The surface that the binder covers on methylated-DNA--[protein]-cysteine S-methyltransferase is part helix and part loop. The helices present aromatic, polar and basic side chains, while the neighbouring loops are rich in glycine and serine.

Target sequence: MPTKFEERIYAKLRKVPKGRVTTYGELAKAVGSKGYRAVGQAMHKNPYAPKVPCHRVVNSDGSIGGFSSGVKNKIKLLKKEGIDIKSNRIIYFKKKLYKF

Starting minibinder, 71 residues: SDYRRDGLFFNFLGRLGEELTRAGHASILSSPEFWQAVFGNADEPFTEAELEAKLREIRRLADRLVARRRQ

Structure prediction before any mutation:
């Protein structure tokens, strides 16, 4: 069962629309946390995927990044949502970046 | 506040995960021991020294877990 902290992260993440992405840092800032690693753990543990779209959380340099066996699935989902990806990087990343 | 160091951390994790998967060691990505080392209890952004130490720690752990599976 997610913690209250994790639920705050998931609530913010629900706001990121299809066709956009956000970053671990933007999520941390949005929930008032300095713990970027704790945000990463919340993404890894997410029991509500894909309704809570953890696949839309990427690295600050626009690289897809992935610390799970689901990196290929993450790319597949993002492409299906209209996000162009080349060499594991989002094309036009700054345009696709959602800030809370 | 230093998004570059956080980005380097998560980029490293992504590359390591791909490497482990290609080498047939994807099961390490399900290991609680691995993820405890990755996330730990730190609630502060990395300094440069802390980032370097953490990346070495994670690499050494991954190597150890790979060797354990081959036995």
């Amino acid at each position: 069962m997610p913690t209250k902290f994790e639920e705050r992260i998931y609530a913010k993440l629900r706001k990121v629309p299809k066709g956009r992405v956000t970053t671990y840092g933007e999520l941390a800032k949005a929930v008032g946390s300095k713990g970027y690693r704790a945000v990463g753990q919340a993404m890894h543990k997410n029991p509500y995927a894909p309704k809570v779209p953890c696949h839309r959380v990427v690295n600050s340099d626009g690289s897809i990044g992935g610390f799970s066996s689901g990196v290929k699935n993450k790319i597949k989902l993002l492409k299906k949502e209209g996000i162009d990806i080349k060499s594991n990087r989002i094309i036009y990343f700054k345009k696709k970046l959602y800030k809370f | 506040s230093d998004y570059r160091r956080d980005g380097l951390f998560f980029n490293f994790l992504g590359r390591l995960g791909e490497e482990l998967t290609r080498a047939g060691h994807a099961s390490i990505l399900s290991s609680p021991e691995f993820w405890q080392a990755v996330f730990g209890n730190a609630d502060e952004p990395f300094t440069e020294a802390e980032l370097e130490a953490k990346l070495r720690e994670i690499r050494r752990l991954a190597d150890r877990l790979v060797a354990r599976r081959r036995q």

Every structure and binding outcome described here comes from computation rather than experiment. Each trial modifies the running best, initially the starting design, and its substitutions are carried forward only if predicted binding improves.

## Trial 1

The E18N+E44K+F46H variant is predicted to be a weaker binder than the running best. It removes a negative charge from the binder's helix 1, reverses another in a loop and makes a loop aromatic more polar. Neither design can be placed reliably on the target, so contacts cannot explain the difference.

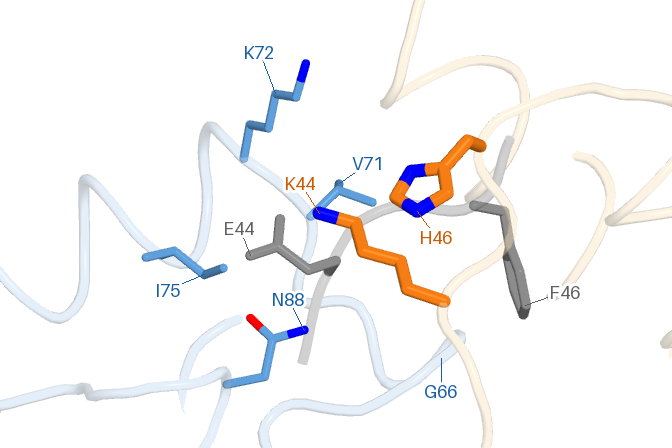
E44K+F46H near target G66, V71 and K72, with the old binder laid onto the new pose (old side chains gray, new ones orange, target residues blue). Each close-up shows one of several predicted models, with close polar atoms joined by dashes; some don't hold up in repeat predictions, and the text doesn't count them.

## Trial 2

Y3A+D6E+F46M produces far tighter predicted binding and becomes the running best. The binder now has a well-defined position. Its E6, in helix 1, hydrogen-bonds to the backbone of target Y24 and S60 and to the S60 side chain, while lying against Y24, Y36 and N59. Binder M46 rests on target R37, and binder A3 just grazes target S60. Glutamate's extra methylene may supply reach that aspartate lacks, although this trial cannot apportion credit among the substitutions.

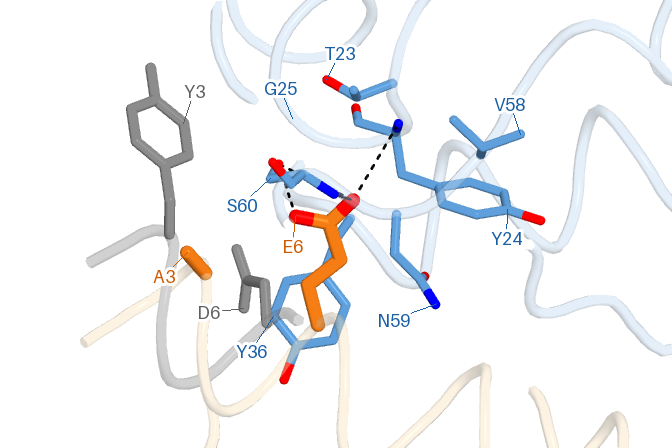
D6E+Y3A beside target Y24, Y36, N59 and S60.

## Trial 3

In modelled binding, F10Q+N11H+L13D falls far short of the running best. All three positions lie in the binder's helix 1. F10 sits against target Y24, Y36, G40 and F67, and L13 also meets target F67. Binder N11 hydrogen-bonds to target N59, S63 and the G65 backbone. The variant has no dependable placement, plausibly because it puts polar groups on an aromatic patch while disturbing the adjacent hydrogen bonds.

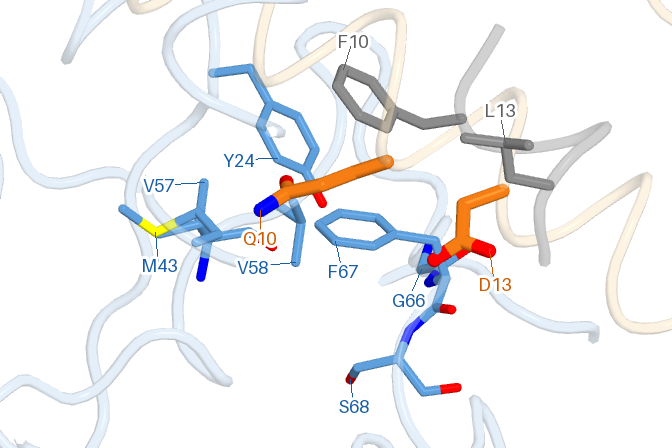
F10Q+L13D laid onto the earlier pose, with target Y24, G66 and F67.

## Trial 4

With R5L+G14E+R22W, predicted affinity falls sharply. In the running best's helix 1, R5 lies against target Y36, G14 forms a backbone-to-backbone hydrogen bond with target G66, and R22 makes no lasting contact. The variant's position is uncertain. Glycine lets backbones approach closely, so a glutamate here may crowd the target loop.

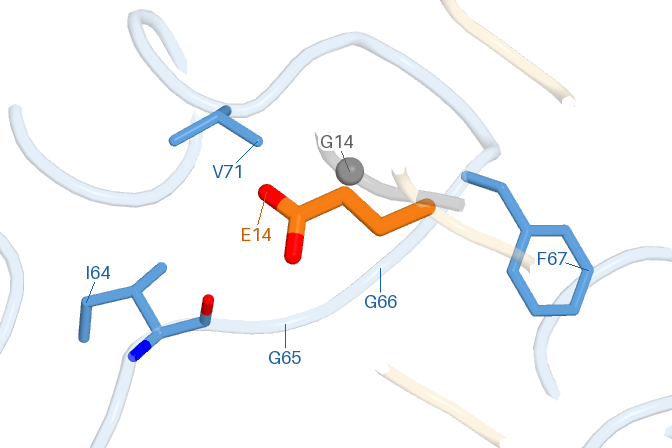
G14E beside target G65, G66 and F67.

## Trial 5

The F9V+E18Q variant is expected to be a much weaker binder than the running best. In helix 1, binder F9 covers target Y36 and R37, whereas binder E18 only brushes target K72. No convincing complex emerges after the change. Short, branched valine probably cannot span the surface that a phenyl ring covers, and it is also less suited to a helix.

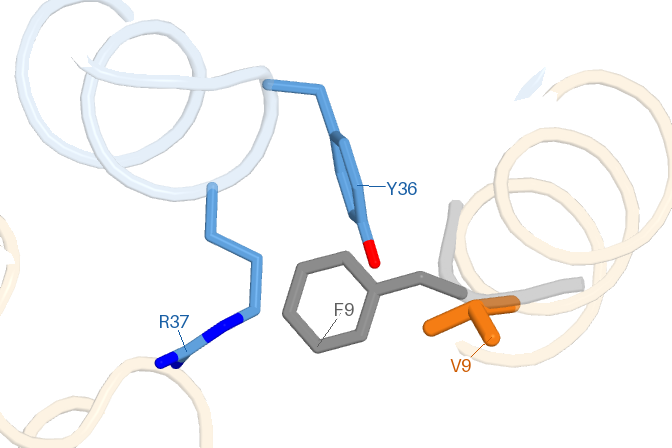
F9V laid onto the earlier pose, with target Y36 and R37.

## Trial 6

Compared with the running best, F9W+K54E produces far looser computed binding. Binder W9 keeps phenylalanine's contact with target R37 but loses that with Y36. In the binder's helix 4, E54 forms a salt bridge with target R37, where K54 places a like charge. That apparently favorable pairing does not rescue the variant, which suggests that the fit of the ring at position 9 matters more.

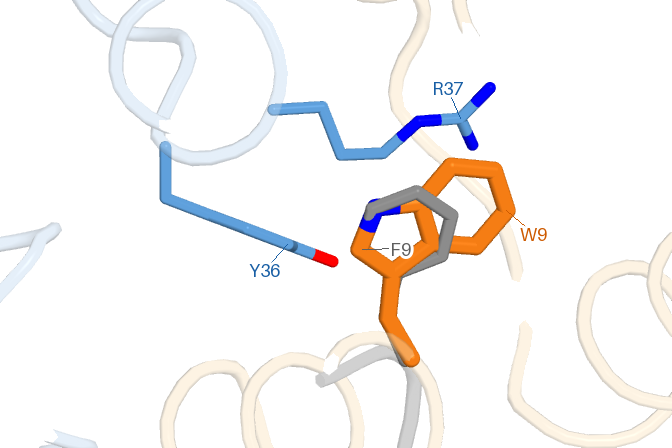
F9W beside target Y36 and R37.

## Trial 7

The E6D+L29F+W35Y variant greatly underperforms the running best in predicted binding. The shorter binder D6 hydrogen-bonds to the backbone of target G25, giving up glutamate's bonds to target Y24 and S60. Binder F29, in helix 2, meets target F67 more fully than leucine does. Binder Y35, in helix 3, stays on target H44 but trades F67 for a hydrogen bond to Q41.

Elsewhere, binder F34 replaces F10 against target F67, and binder N11 loses its bonds to target N59 and S63. The new contacts seem a poor exchange for those lost along helix 1.

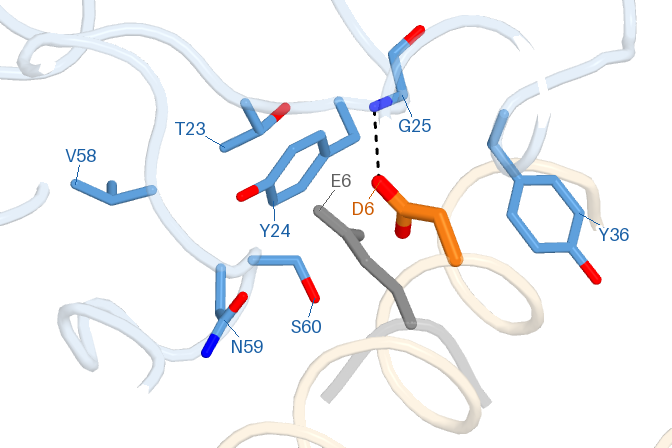
E6D among target Y24, G25, Y36 and S60.

## Trial 8

When the binder takes L13Q+R22K+A42G, its expected affinity drops steeply. Before the change, binder L13 touches target F67, the binder's loop residue A42 sits against target R37 and A38, and binder R22 has no stable partner. The variant cannot be positioned with confidence. Glutamine's polarity and glycine's missing methyl group may both erode nonpolar contact.

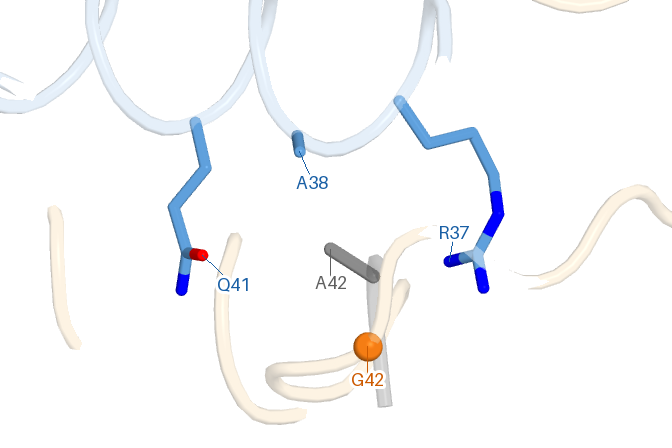
A42G laid onto the earlier pose, with target R37, A38 and Q41.

## Trial 9

The A3E+F10Y+D43L variant is modelled as a far weaker binder than the running best. It adds charge where binder A3 skims target S60, adds a hydroxyl to the ring lodged among target Y24, Y36 and F67, and removes binder D43's salt bridge to target K34. Burying an unpaired hydroxyl is costly, but without a reliable structure any of these changes could be responsible.

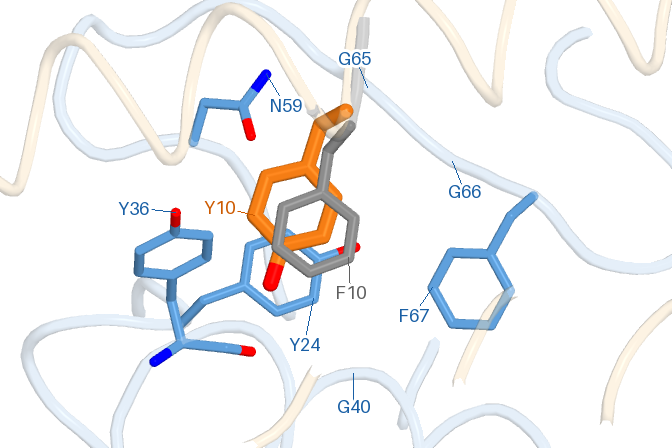
F10Y laid onto the earlier pose, with target Y24, Y36, G40 and F67.

## Trial 10

E18R+S30D gives looser predicted binding than the running best. Binder position 18 exchanges a glancing contact with target K72 for one with V71, and position 30, in helix 2, engages the target in neither design. Farther away, binder E6 loses its bond to the target Y24 backbone, and binder V38 and M46 lose contacts with target R37. The effect may be indirect, since the local contacts explain little.

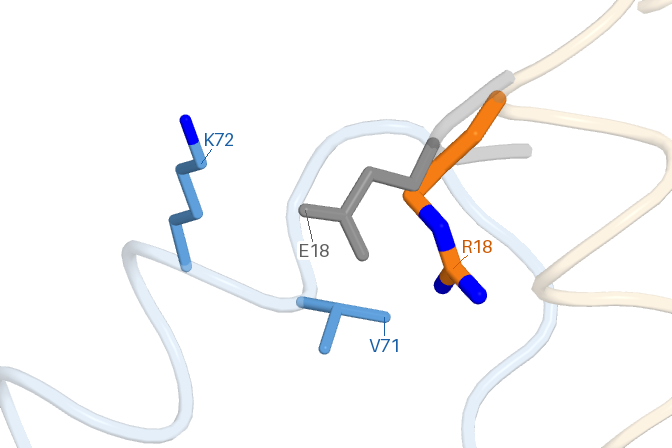
E18R near target V71 and K72.

## Trial 11

The computed binding of A42Y+D43L lags far behind that of the running best. In the binder's loop, Y42 touches target R37 and A38 just as alanine does, so its bulk finds no new partner. Binder L43 forfeits the salt bridge with target K34, and binder N41 loses a backbone hydrogen bond to target R37. Both the loop's charge and its shape probably matter.

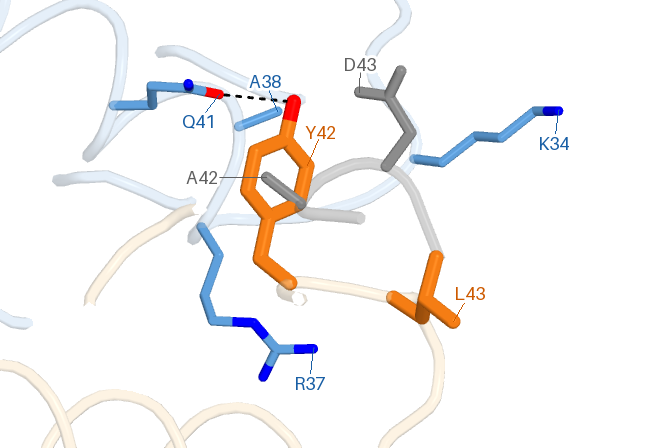
A42Y+D43L beside target K34, R37 and A38.

## Trial 12

Through W35H+N41P+K54F, the binder's modelled affinity falls. Binder H35 keeps target H44 and meets Q41, but lacks tryptophan's contact with target F67. Binder P41 loses asparagine's backbone hydrogen bond to target R37. Binder F54 removes the like charge near that arginine but scarcely reaches it. Binder F10 and F39 also slip off target F67 and H44 respectively, so poorer aromatic packing is a plausible cause, even though binder F34 picks up target F67.

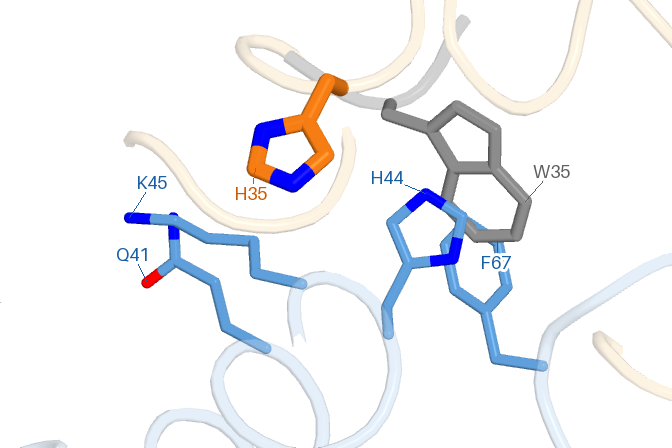
W35H beside target Q41, H44 and F67.

## Trial 13

The F9R+L29M+K54L variant is predicted to bind much more weakly than the running best. It alters binder F9's contact with target Y36 and R37, binder L29's marginal contact with target F67 and S68, and the charge at binder position 54. No trustworthy placement results. Although a lysine near target R37 is gone, arginine at position 9 may introduce fresh repulsion while sacrificing the ring.

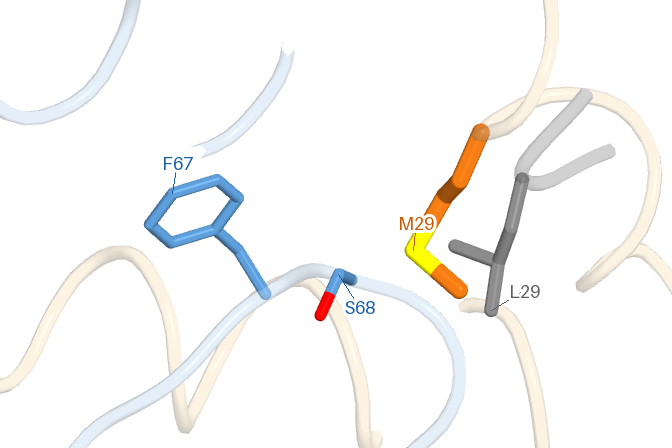
L29M laid onto the earlier pose, with target F67 and S68.

## Trial 14

A3H+E6Q+F10I produces much looser modelled binding than the running best, and leaves the binder's position unresolved. Histidine adds bulk near target S60. Glutamine keeps the length of binder E6 but lacks the carboxylate that bonds to target Y24 and S60, and isoleucine removes the flat ring among target Y24, Y36 and F67. Length or hydrophobicity alone may therefore be insufficient at these sites.

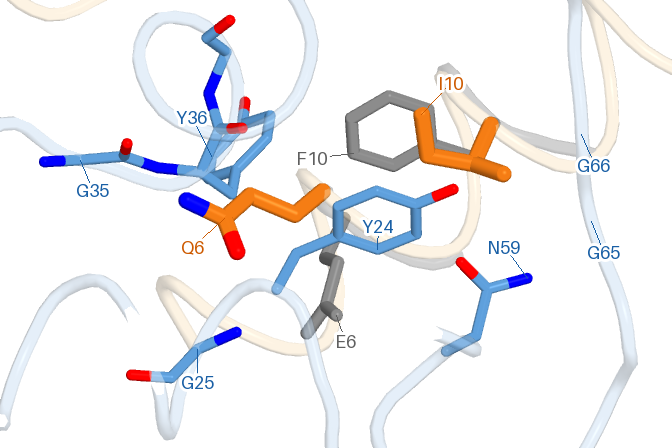
E6Q+F10I laid onto the earlier pose, with target Y24, Y36 and N59.

## Trial 15

The L29V+F39D variant substantially underperforms the running best in expected binding. Binder L29 is peripheral, but F39, in helix 3, lies across target G40, Q41, H44 and F67. The variant has no clear bound arrangement. A small, charged aspartate would probably leave that surface poorly covered and be costly to bury.

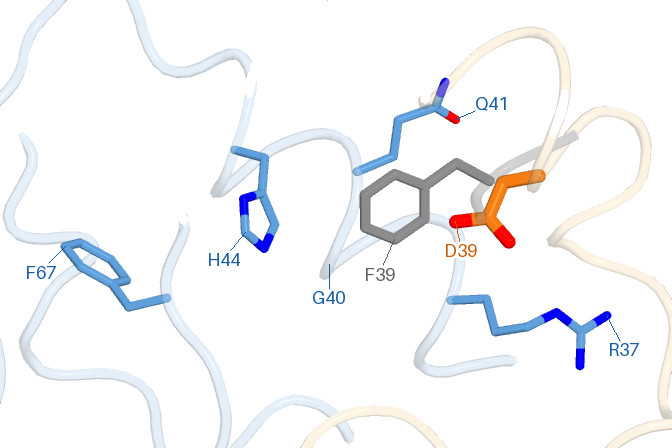
F39D among target G40, Q41, H44 and F67.

## Trial 16

With G14D+W35Q, computed affinity falls by a large margin. Binder D14 rests on target G65 but loses glycine's backbone bond to target G66. Binder Q35 hydrogen-bonds to target H44, where tryptophan covers both H44 and F67. Binder F34 again replaces F10 on target F67, and binder E6 loses its bond to target Y24. As in trial 4, a side chain at position 14 may obstruct the close approach of the helix.

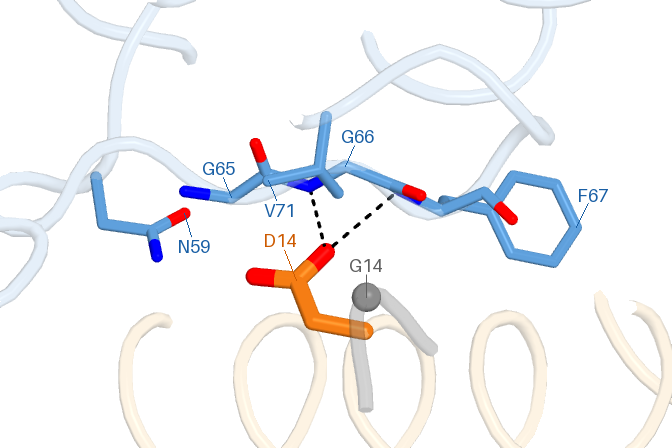
G14D beside target G65, G66 and F67.

## Trial 17

The E6W+F39H+A42Y variant is expected to be a far weaker binder than the running best, and no reliable complex is found. Tryptophan removes the carboxylate that bonds to target Y24 and S60, histidine offers a more polar ring to target H44 and F67, and tyrosine adds bulk beside target R37 and A38. Lost hydrogen bonds and a poorer fit could both contribute.

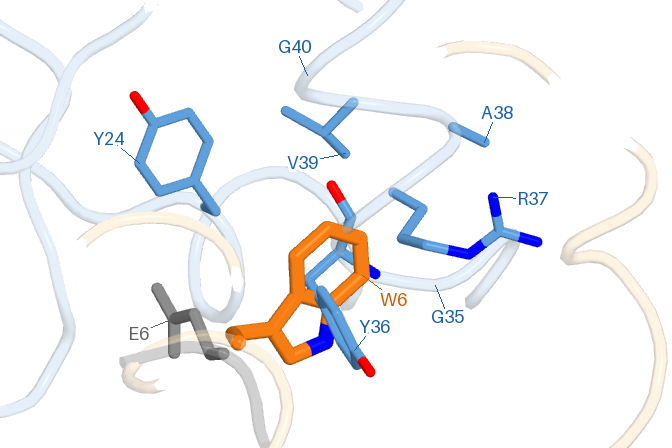
E6W laid onto the earlier pose, with target Y24, Y36 and R37.

## Trial 18

R5K+T21R produces tighter predicted binding and becomes the running best. In helix 1, binder K5 preserves arginine's contact with target Y36. Binder R21 hydrogen-bonds to the backbone of target S68, whereas threonine makes no lasting contact. Arginine's reach plausibly extends the interface, though neither substitution is tested alone. The gain comes despite the loss of hydrogen bonds from binder E6 to target Y24 and from binder V38 to target R37.

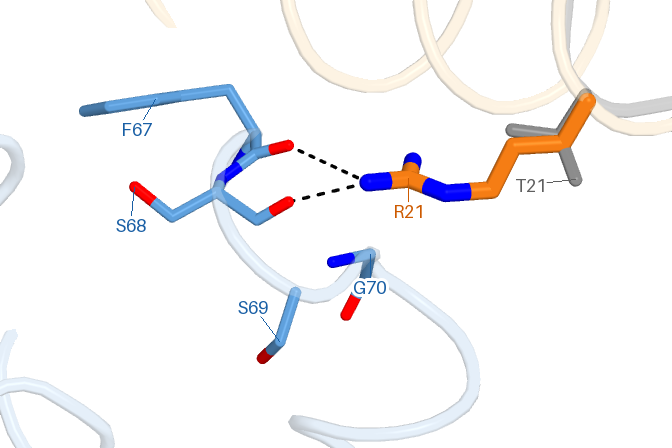
T21R beside target F67, S68, S69 and G70.

## What the target wants from a binder

The best design overall carries Y3A+D6E+F46M from trial 2 and R5K+T21R from trial 18. It has a confidently modelled interface and is predicted to bind far better than the start.

Final sequence: SDARKEGLFFNFLGRLGEELRRAGHASILSSPEFWQAVFGNADEPMTEAELEAKLREIRRLADRLVARRRQ

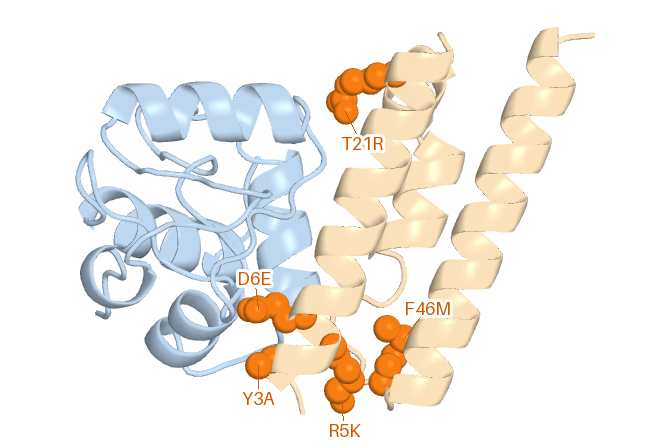
The whole final complex, with the target pale blue, the binder pale orange and side chains that differ from the start as orange spheres.

The predictions favor a binder whose helix 1 combines polar reach with nonpolar packing. On the polar side, they favor glutamate at 6 for target S60 and the backbone near G25, asparagine at 11 for target N59, S63 and G65, and probably arginine at 21 for target S68. For packing, they favor phenylalanines at 9 and 10 and leucine at 13 over target Y24, Y36, R37 and F67, with glycine at 14 against target G66.

Beyond that helix, the preferred designs keep aromatic W35 and F39 over target H44 and F67. Their loop sets a small A42 and a flexible M46 against target R37, and an acidic D43 opposite target K34.

The predictions disfavor shortening or neutralizing binder E6, adding a side chain at 14, reshaping the contacting rings or making them polar, and removing the charge at 43. Because every trial combines substitutions, each of these preferences remains an inference from the series as a whole.